A lysine on one strand of the Serratia pili assembly chaperone N-terminal domain-containing protein placed a positive charge beside a tyrosine, at one end of a site that ran along an exposed strand rich in hydrophobic residues. This protein was the target for a 70-residue minibinder.

The target sequence was MNKLLFSFAMLAFSTHCFAAANMEIWPVTISFTGSAKNSVFWLKNVGSESVSLQVRVLNWQQADSKNLYAEQNEVYTVPAFTIIPPQKKIPIRIYGIKNQGDKEHDLKVIIDELPTPDVNQKSTQNNIKIRMQYILPLFVYGQELQPAILPGADGVPKEKHHLIWSVKKNTLWIENHDKTHVKITSIDFKCGKKACYHQDIPVSYVLPNAKMAFVLPHDHLIPAAASALEIHPSR

The starting binder sequence was MKKLSVEQANKDASTKATLEYLSEKELLIKVIDQDIEYRFFLEGDFSFDDIDSITVEAGKYIFVIKEKEE

In silico complex, binder last:
Amino acid sequence: MNKLLFSFAMLAFSTHCFAAANMEIWPVTISFTGSAKNSVFWLKNVGSESVSLQVRVLNWQQADSKNLYAEQNEVYTVPAFTIIPPQKKIPIRIYGIKNQGDKEHDLKVIIDELPTPDVNQKSTQNNIKIRMQYILPLFVYGQELQPAILPGADGVPKEKHHLIWSVKKNTLWIENHDKTHVKITSIDFKCGKKACYHQDIPVSYVLPNAKMAFVLPHDHLIPAAASALEIHPSR
Amino acid sequence: MKKLSVEQANKDASTKATLEYLSEKELLIKVIDQDIEYRFFLEGDFSFDDIDSITVEAGKYIFVIKEKEE
């Protein structure tokens, strides 16, 4: 492998606006509140070839500090299978939402690119193909949930979630004792009144009544004096 | 070795990501500031054992694939 050629390829691609087998998806987080009957999200094929897709919806739970997904047949999409030509967009409509009661129902929308037939084999001299899967959160808020714990217009609830946390070495445990999920994009600690730790993490969730572990970098330990946790949800 | 690159456009330039290998042919990518997760599946005769390096820059993904010597 020529590392110099790889470096030039990285720089060249950082200055180019092109996509390989890409989808634009919006919104990337799907939520149902109050009287919403159904929702739609959009898929746009920004690639140069048609893409065949399958859309599935799975139940999402957290146990033993793991995300668990299970088949379910109440929530579904129309279409569930589709082909999108280059530069075209389609709506995906979500049905079967049940939001009675005071619980949040958590799901994942799974969008699979289906294996392409002989067409891509003719276009690839190296016989390599990348197939994509896109995984979105879907949150269904029960109608009886208190408004103060629902996200507001700025995406932030009026009341902070009740979280219990503990730290051992580079592992942070967070328990969510409220009826809606928390979203975490960064972790901050205070030592007294002064900020003493900061770490960005990939977007992560602690579902209602769940306990999750976050293994943090070894080169940046949480100080022993840390006394208050602050998490930063979405914008 | 022959280099191949796969690039994915991102709405937000300068986005950081983490990579997790789920199997010889499956890579999970989480972009730091987006709710969506991506899984990449290698098809054909390649596996991640054939990949020399993976680089993420500004939300673009570059896979450098080893190729067998002839």
């Amino acid at each position: 492998m020529n590392k110099l050629l790889f470096s030039f390829a990285m720089l060249a691609f950082s200055t180019h606006c092109f996509a390989a087998a890409n989808m634009e998806i919006w919104p990337v987080t799907i939520s149902f509140t109050g009287s919403a009957k159904n929702s739609v999200f959009w898929l746009k094929n920004v690639g140069s070839e048609s893409v065949s897709l399958q859309v599935r919806v799975l139940n999402w739970q957290q146990a033993d500090s793991k995300n668990l997904y299970a088949e379910q047949n109440e929530v579904y999409t129309v279409p569930a299978f589709t082909i999108i030509p280059p530069q075209k967009k389609i709506p995906i409509r979500i049905y079967g939402i049940k939001n009675q009661g005071d619980k949040e129902h958590d799901l994942k929308v799974i969008i699979d690119e289906l294996p392409t037939p002989d067409v891509n084999q003719k276009s690839t001299q190296n016989n390599i193909k990348i197939r994509m899967q896109y995984i979105l959160p879907l949150f269904v808020y029960g109608q009886e949930l208190q408004p103060a714990i629902l996200p507001g217009a700025d995406g932030v609830p009026k009341e902070k979630h009740h979280l219990i946390w503990s730290v051992k070495k580079n592992t942070l445990w967070i328990e969510n004792h409220d009826k809606t999920h928390v979203k975490i994009t960064s972790i901050d600690f205070k030592c007294g009144k002064k900020a003493c730790y900061h770490q960005d993490i990939p977007v992560s969730y602690v579902l209602p009544n769940a306990k999750m572990a976050f293994v943090l970098p070894h080169d940046h330990l949480i100080p022993a004096a840390a006394s208050a946790l602050e998490i930063h949800p979405s914008r | 070795m022959k280099k191949l690159s796969v690039e994915q456009a991102n709405k937000d330039a300068s986005t950081k990501a983490t990579l997790e290998y789920l199997s010889e042919k499956e890579l999970l990518i989480k972009v730091i500031d987006q709710d969506i997760e991506y899984r990449f599946f290698l098809e054909g005769d390649f596996s991640f054992d054939d990949i020399d390096s993976i680089t993420v820059e500004a939300g673009k993904y570059i896979f450098v694939i080893k190729e067998k010597e002839e």

All structures were predicted, and the effect of each change on binding was computed from the modelled interface, with nothing measured.

In the starting design, binder residues 36 to 43 lay along target residues 129 to 136. The binder's E37, R39, F41 and E43 made backbone hydrogen bonds to the target's I135, Q133, R131 and K129, while the intervening I36, Y38, F40 and L42 rested on largely hydrophobic side chains. Just before this strand, the binder's D35 met the target's lysine, K183, and tyrosine, Y205. Every swap below was made in the binder, on the running best, and the residues it contacted belong to the target.

The first trial combined V31L and E43P. V31 had only grazed V203, whereas E43 had paired with the backbone of K129 and formed a salt bridge with R131. The variant scored below the starting design and could not be placed reliably on the target. Proline lacks an amide hydrogen and fits poorly within a strand, so it may have disrupted the pairing, although V31L could also have contributed.

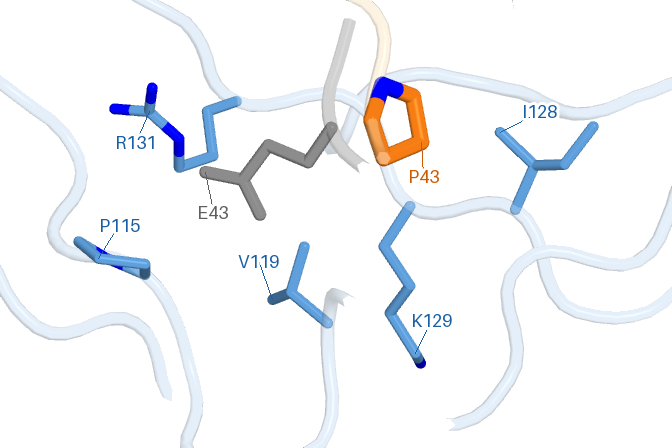
E43P is shown near the target's K129 and R131, with the old side chain in gray, the new one in orange and target residues in blue. Only one of the repeated predictions is pictured each time, with dashes for its possible hydrogen bonds; the text follows the consensus of the predictions, so the two can differ.

Trial 2 paired V31L with F40Q, replacing a ring that lay against I130 and M132. Computed binding went down, and the docking was again uncertain. A polar amide would be a poor cover for those hydrophobic residues, but V31L was common to both trials and remained a possible cause.

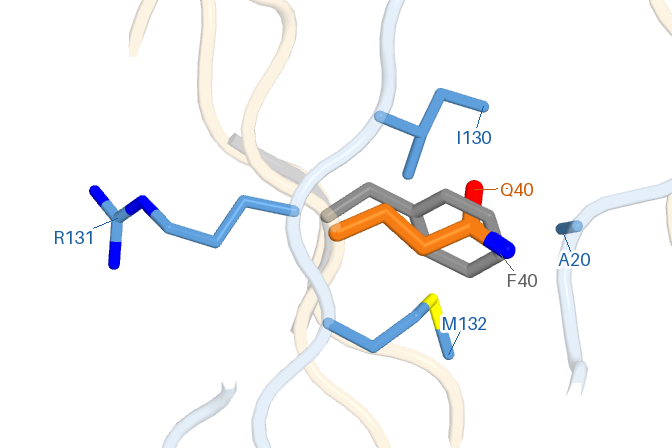
F40Q is shown with the target's A20, I130, R131 and M132.

Trial 3 made A58H and Y61F, at positions with no consistent hold on the target. The modelled interaction got stronger, and the variant became the running best. In a shifted pose, F61 touched A21 and hydrogen-bonded through its backbone to A20, while H58 stayed clear. The binder's F63 also paired with the backbone of F18 and leaned on I130, and its F40 reached A20. Removing the hydroxyl may have helped a second binder strand settle against the target, though the two swaps were not separated.

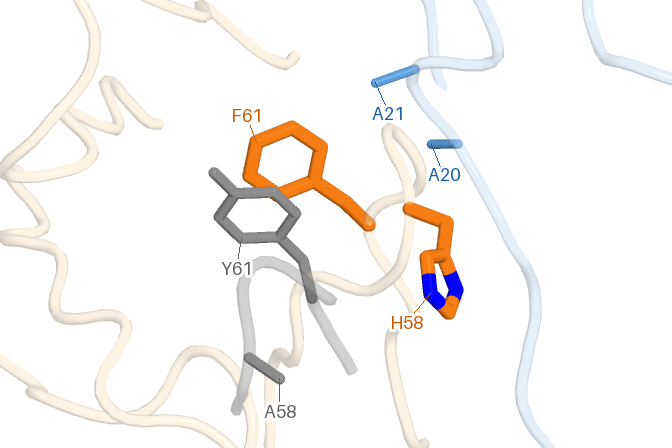
Y61F and A58H are shown with the target's A20 and A21.

In trial 4, R39Q and E43Q removed two charges from the paired strand. R39 had hydrogen-bonded to Q133, and E43 still held its salt bridge to R131. The variant scored about level with the running best and was not kept. Although the pose differed, both glutamines retained the backbone pairing, and Q39 added contact with I135. The salt bridge was gone, which suggested that the backbone mattered more here than the charges.

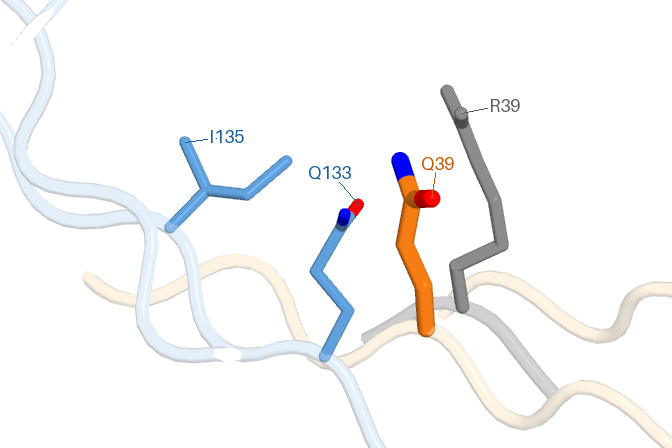
R39Q is shown beside the target's Q133 and I135.

Trial 5 introduced Q34K, D35L and F40R. Q34 had skimmed V203, and F40 had covered A20, I130 and M132. D35 had sat against V28 and P137, with hydrogen bonds to T29 and Y205 and a salt bridge to K183. Computed binding fell sharply, and no dependable pose emerged. Leucine could make none of the aspartate's polar bonds, and arginine brought charge to a hydrophobic patch, so either might explain the loss.

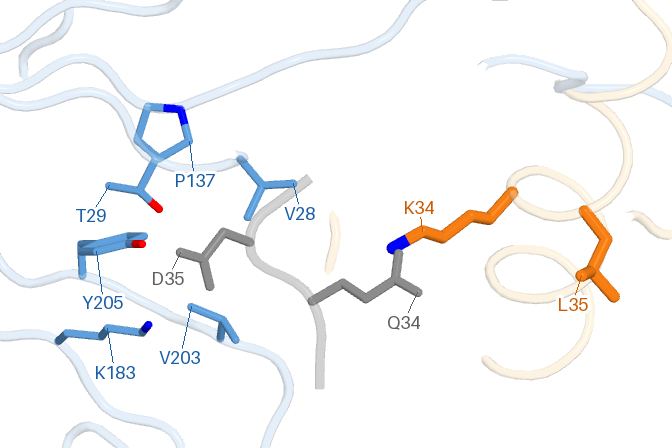
D35L and Q34K are shown with the target's T29, K183, V203 and Y205, the variant laid onto the earlier design's pose.

Trial 6 tested E43K and K60R. The first reversed the charge that paired with R131, and the second replaced a lysine lying loosely near A20, A21, N22 and V46. This variant scored above the running best and replaced it. K43 kept only the backbone bond to K129, and R60 brushed F18. As the pose shifted, the binder's L42 gained I128, its R39 gained I135, and its K16 took over from T18 and K30 against P202. The salt bridge again appeared dispensable, but the contacts did not reveal which swap helped.

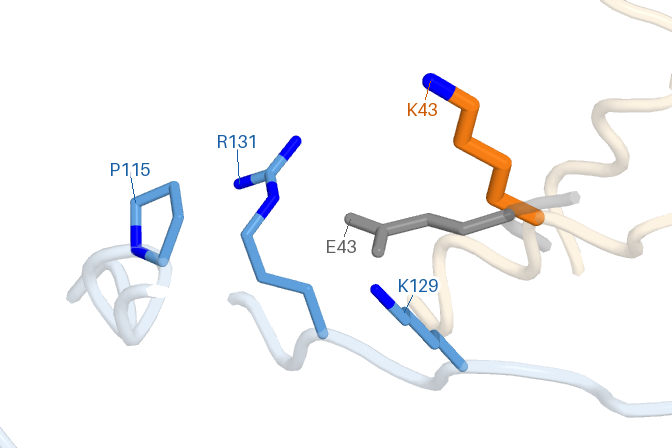
E43K is shown with the target's P115, K129 and R131.

In trial 7, E37R and L42R placed arginines where E37 had paired with I135 and L42 had rested on I128. The modelled interaction got much weaker. The binder adopted another pose, in which R37 formed a salt bridge with E24 and R42 scarcely reached F18. The new ion pair apparently could not make up for the lost backbone pairing and hydrophobic contact.

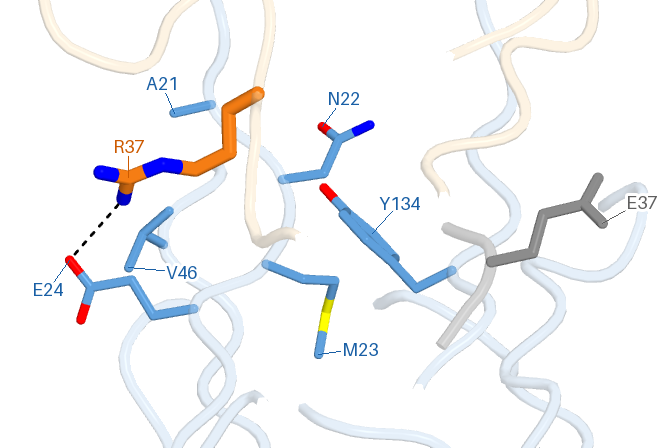
E37R is shown near the target's N22, M23, E24 and Y134, the old binder laid onto the new pose.

Trial 8 made K16M and F46Y, where the lysine had touched P202 and the phenylalanine N126 and I128. Computed binding was essentially unchanged, and the swaps were set aside. M16 still met P202, while Y46 kept N126 but left I128. The pose shifted, and gains elsewhere, such as the binder's I62 against F18, may have offset losses such as its F40 against I130.

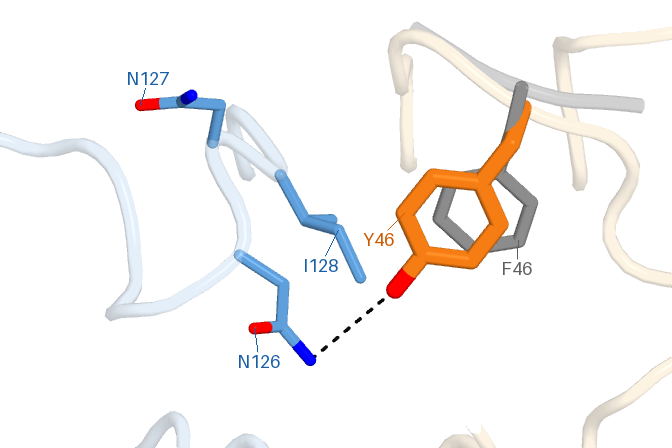
F46Y is shown with the target's N126, N127 and I128.

Trial 9 combined D35S, at the aspartate bonded to T29, Y205 and K183, with R60F, at the arginine on the fringe of F18. The modelled interaction held steady, and the running best stood. S35 lost the salt bridge but preserved the hydrogen bonds to T29 and Y205 and the fit against V28 and P137. F60 found no regular partner. A small hydrogen-bonding side chain therefore seemed sufficient at position 35, even without a charge.

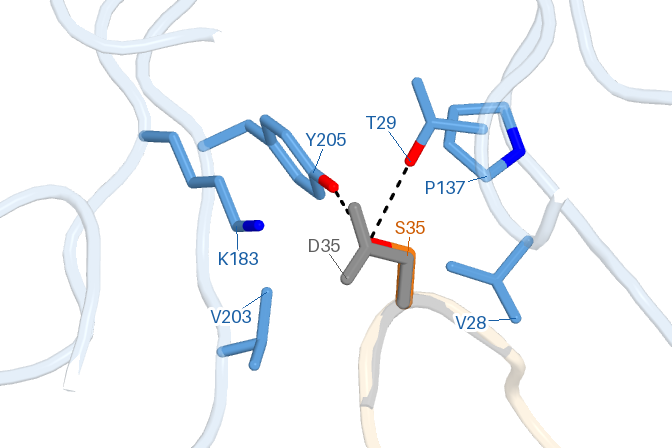
D35S is shown among the target's V28, T29, P137, K183 and Y205.

Trial 10 brought D35Y to that same polar cluster, together with F41Y, whose original ring lay across R131 and Q133. The variant scored far below the running best. Y35 hydrogen-bonded to K183 but no longer to T29 or Y205, and Y41 kept its backbone bond while losing Q133. The pose shifted, parting the binder's F40 from I130. Given the tolerance of serine, tyrosine was plausibly too bulky at position 35, though F41Y may have shared the cost.

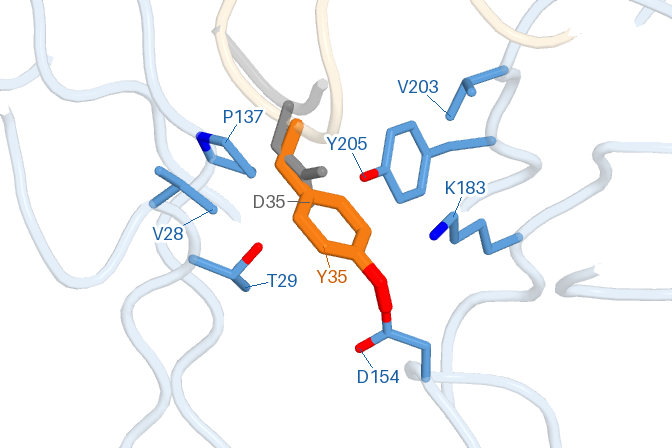
D35Y is shown with the target's V28, T29, K183 and Y205.

Trial 11 comprised I32V, L42Q and E67I. I32 had contacted P202 and L42 had contacted I128, while E67 had no lasting partner. Computed binding dropped steeply, leaving the binder's position unresolved. As in trial 7, a polar residue had replaced L42, which hinted that this part of the target preferred a hydrophobic neighbour. Neither trial tested that alone.

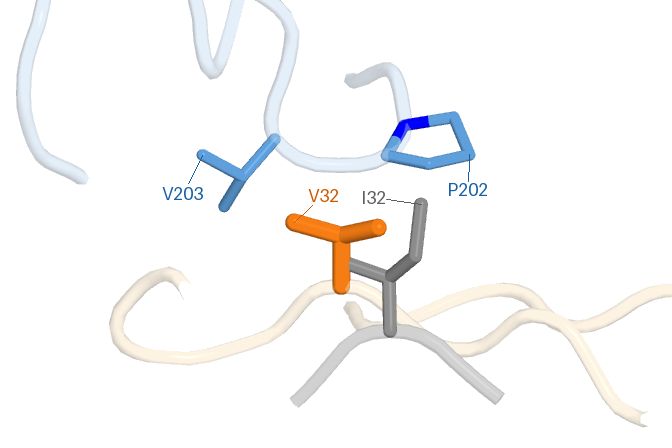
I32V is shown beside the target's P202 and V203.

In trial 12, K11E altered a loop residue that did not engage the target, and R60S shortened the side chain near F18. The variant scored much like the running best and was not adopted. Neither new residue made a stable contact. With trial 9, this implied that the side chain at position 60 contributed little.

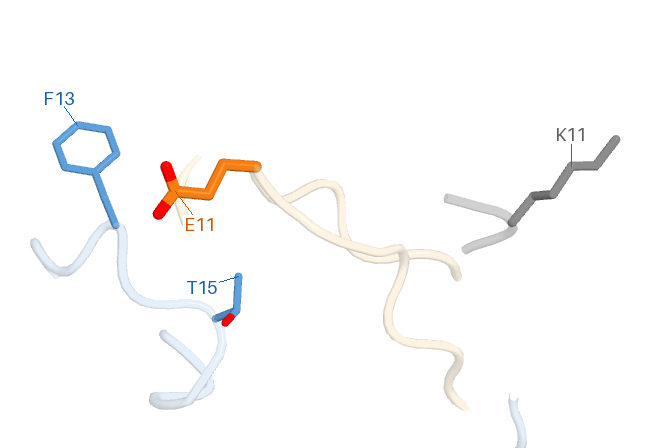
K11E is shown with the target's F13 and T15, the old binder laid onto the new pose.

Trial 13 joined K11R, in that same loop, to I36Q and E37R. I36 had nestled against I25, V28 and L136, and E37 had paired with I135. The modelled interaction weakened greatly, and the predicted placement became unreliable. Glutamine probably suited the hydrophobic cluster poorly, but E37R had also accompanied the large loss in trial 7.

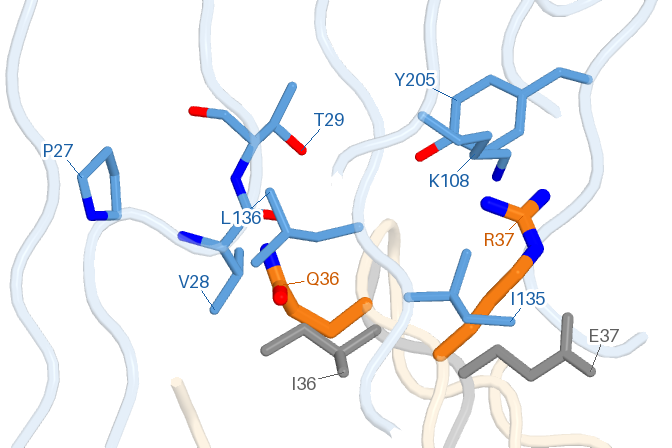
I36Q and E37R are shown near the target's V28, K108, I135 and L136, the variant laid onto the earlier design's pose.

Trial 14 introduced two tryptophans, I36W at the cluster of I25, V28 and L136, and V64W at a position with no persistent target contact. The design scored well below the running best, with no trustworthy pose. Hydrophobicity may not have been enough at position 36 if the ring was too large, although V64W could instead have disturbed the binder's own fold.

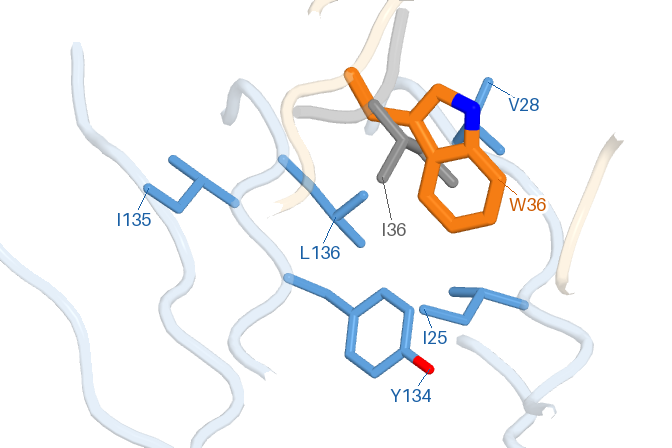
I36W is shown among the target's I25, V28, Y134 and L136.

Trial 15 made E37K, opposite I135, and V56D, in a strand position that did not engage the target. Computed binding went far down, and the complex could not be modelled with confidence. Every variant with a positive residue at 37 had now fared badly, but each carried another suspect swap. Here, aspartate may have destabilised a strand that valine suited well.

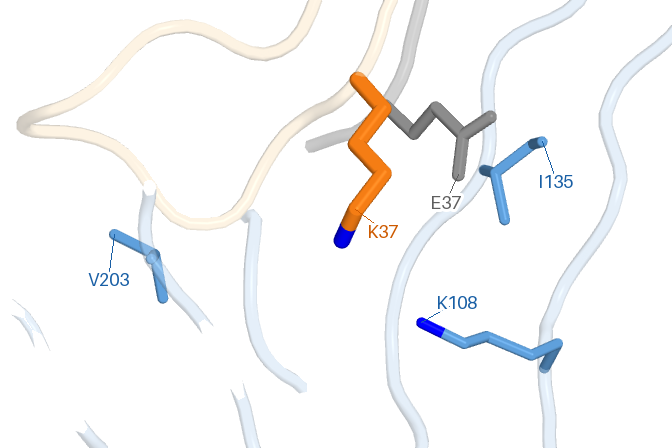
E37K is shown with the target's K108, I135 and V203.

Trial 16 combined K11A, S14V and Q34G, all in binder loops. The first two positions had no firm contact, and Q34 only bordered V28 and V203. The modelled interaction got much stronger, making this the running best. A11 and V14 still had no steady partners, and G34 just skirted V203. However, the pose shifted and the binder's N-terminal strand engaged, with K2 against N126, L4 against I128, and K3 bonded to the backbone of the target's S14. Some older contacts lapsed, including the binder's I32 with P202 and Y38 with M132. The swaps probably acted indirectly through loop conformation, and their individual shares were unknown.

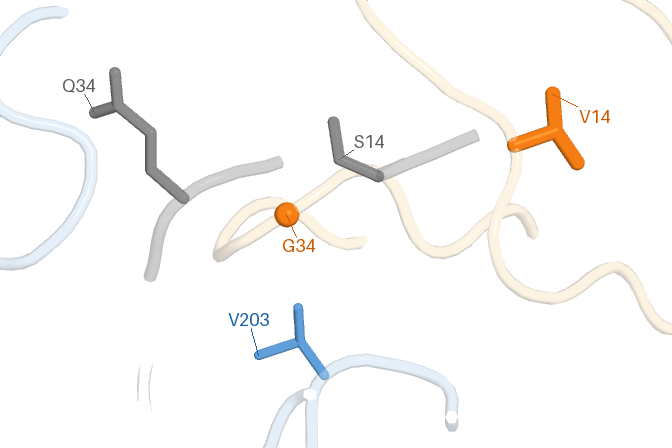
S14V and Q34G are shown with the target's V203, the old binder laid onto the new pose.

Trial 17 enlarged two side chains with L4F and I32L, or in the latter case merely rebranched one. L4 had lain between F18 and I128, and I32 had been at the margin of V203. The variant scored far below the running best. L32 made fuller contact with V203, but F4 retained only I128. The binder's K3 lost its backbone bond to the target's S14, and its D35 left V28. The larger ring may have unseated the N-terminal strand, though I32L could have displaced the loop around D35.

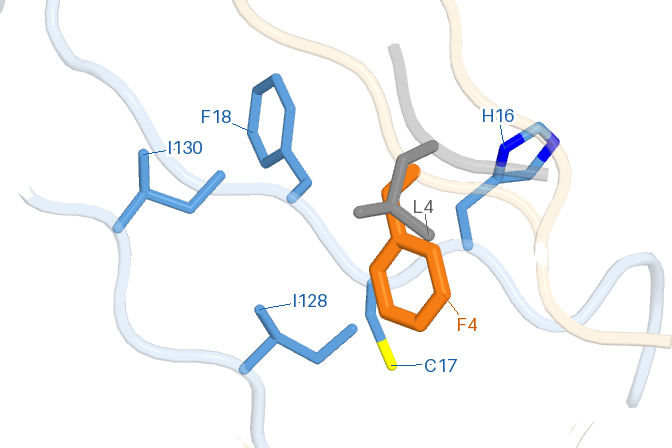
L4F is shown with the target's H16, F18, I128 and I130.

The best design overall was that of trial 16, which carried K11A, S14V, Q34G, E43K, A58H, K60R and Y61F. It scored far above the starting design, and its interface was predicted with confidence.

Its sequence was MKKLSVEQANADAVTKATLEYLSEKELLIKVIDGDIEYRFFLKGDFSFDDIDSITVEHGRFIFVIKEKEE

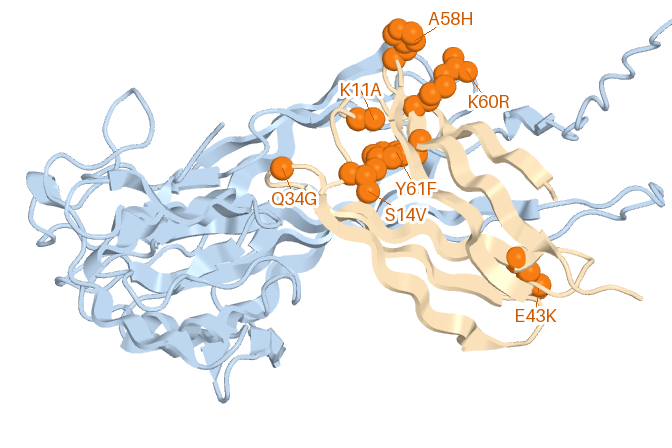
The whole final complex is shown with the target in pale blue, the binder in pale orange and the side chains that differ from the start as orange spheres.

Taken together, the predictions favored a binder strand paired along the target's K129 to I135 through the backbones of positions 37, 39, 41 and 43. Position 43 accepted glutamate, glutamine or lysine, so its salt bridge appeared optional. Hydrophobic side chains were preferred between these positions, with isoleucine at 36 against V28 and L136, phenylalanine at 40 against I130 and M132, and leucine at 42 against I128 and I130. Position 35 suited a small polar residue, aspartate or serine, able to hydrogen-bond to T29 and Y205. The best model added a second paired segment, in which the binder's K3 and S5 bonded to the target's backbone at S14 and H16 while L4 filled the space by F18 and I128.

Because swaps were always tested in groups, the warnings were provisional. The predictions disfavored proline in the paired strand, polar or charged residues at 36, 40 and 42, positive charge at 37, and bulkier side chains at 4, 35 and 36.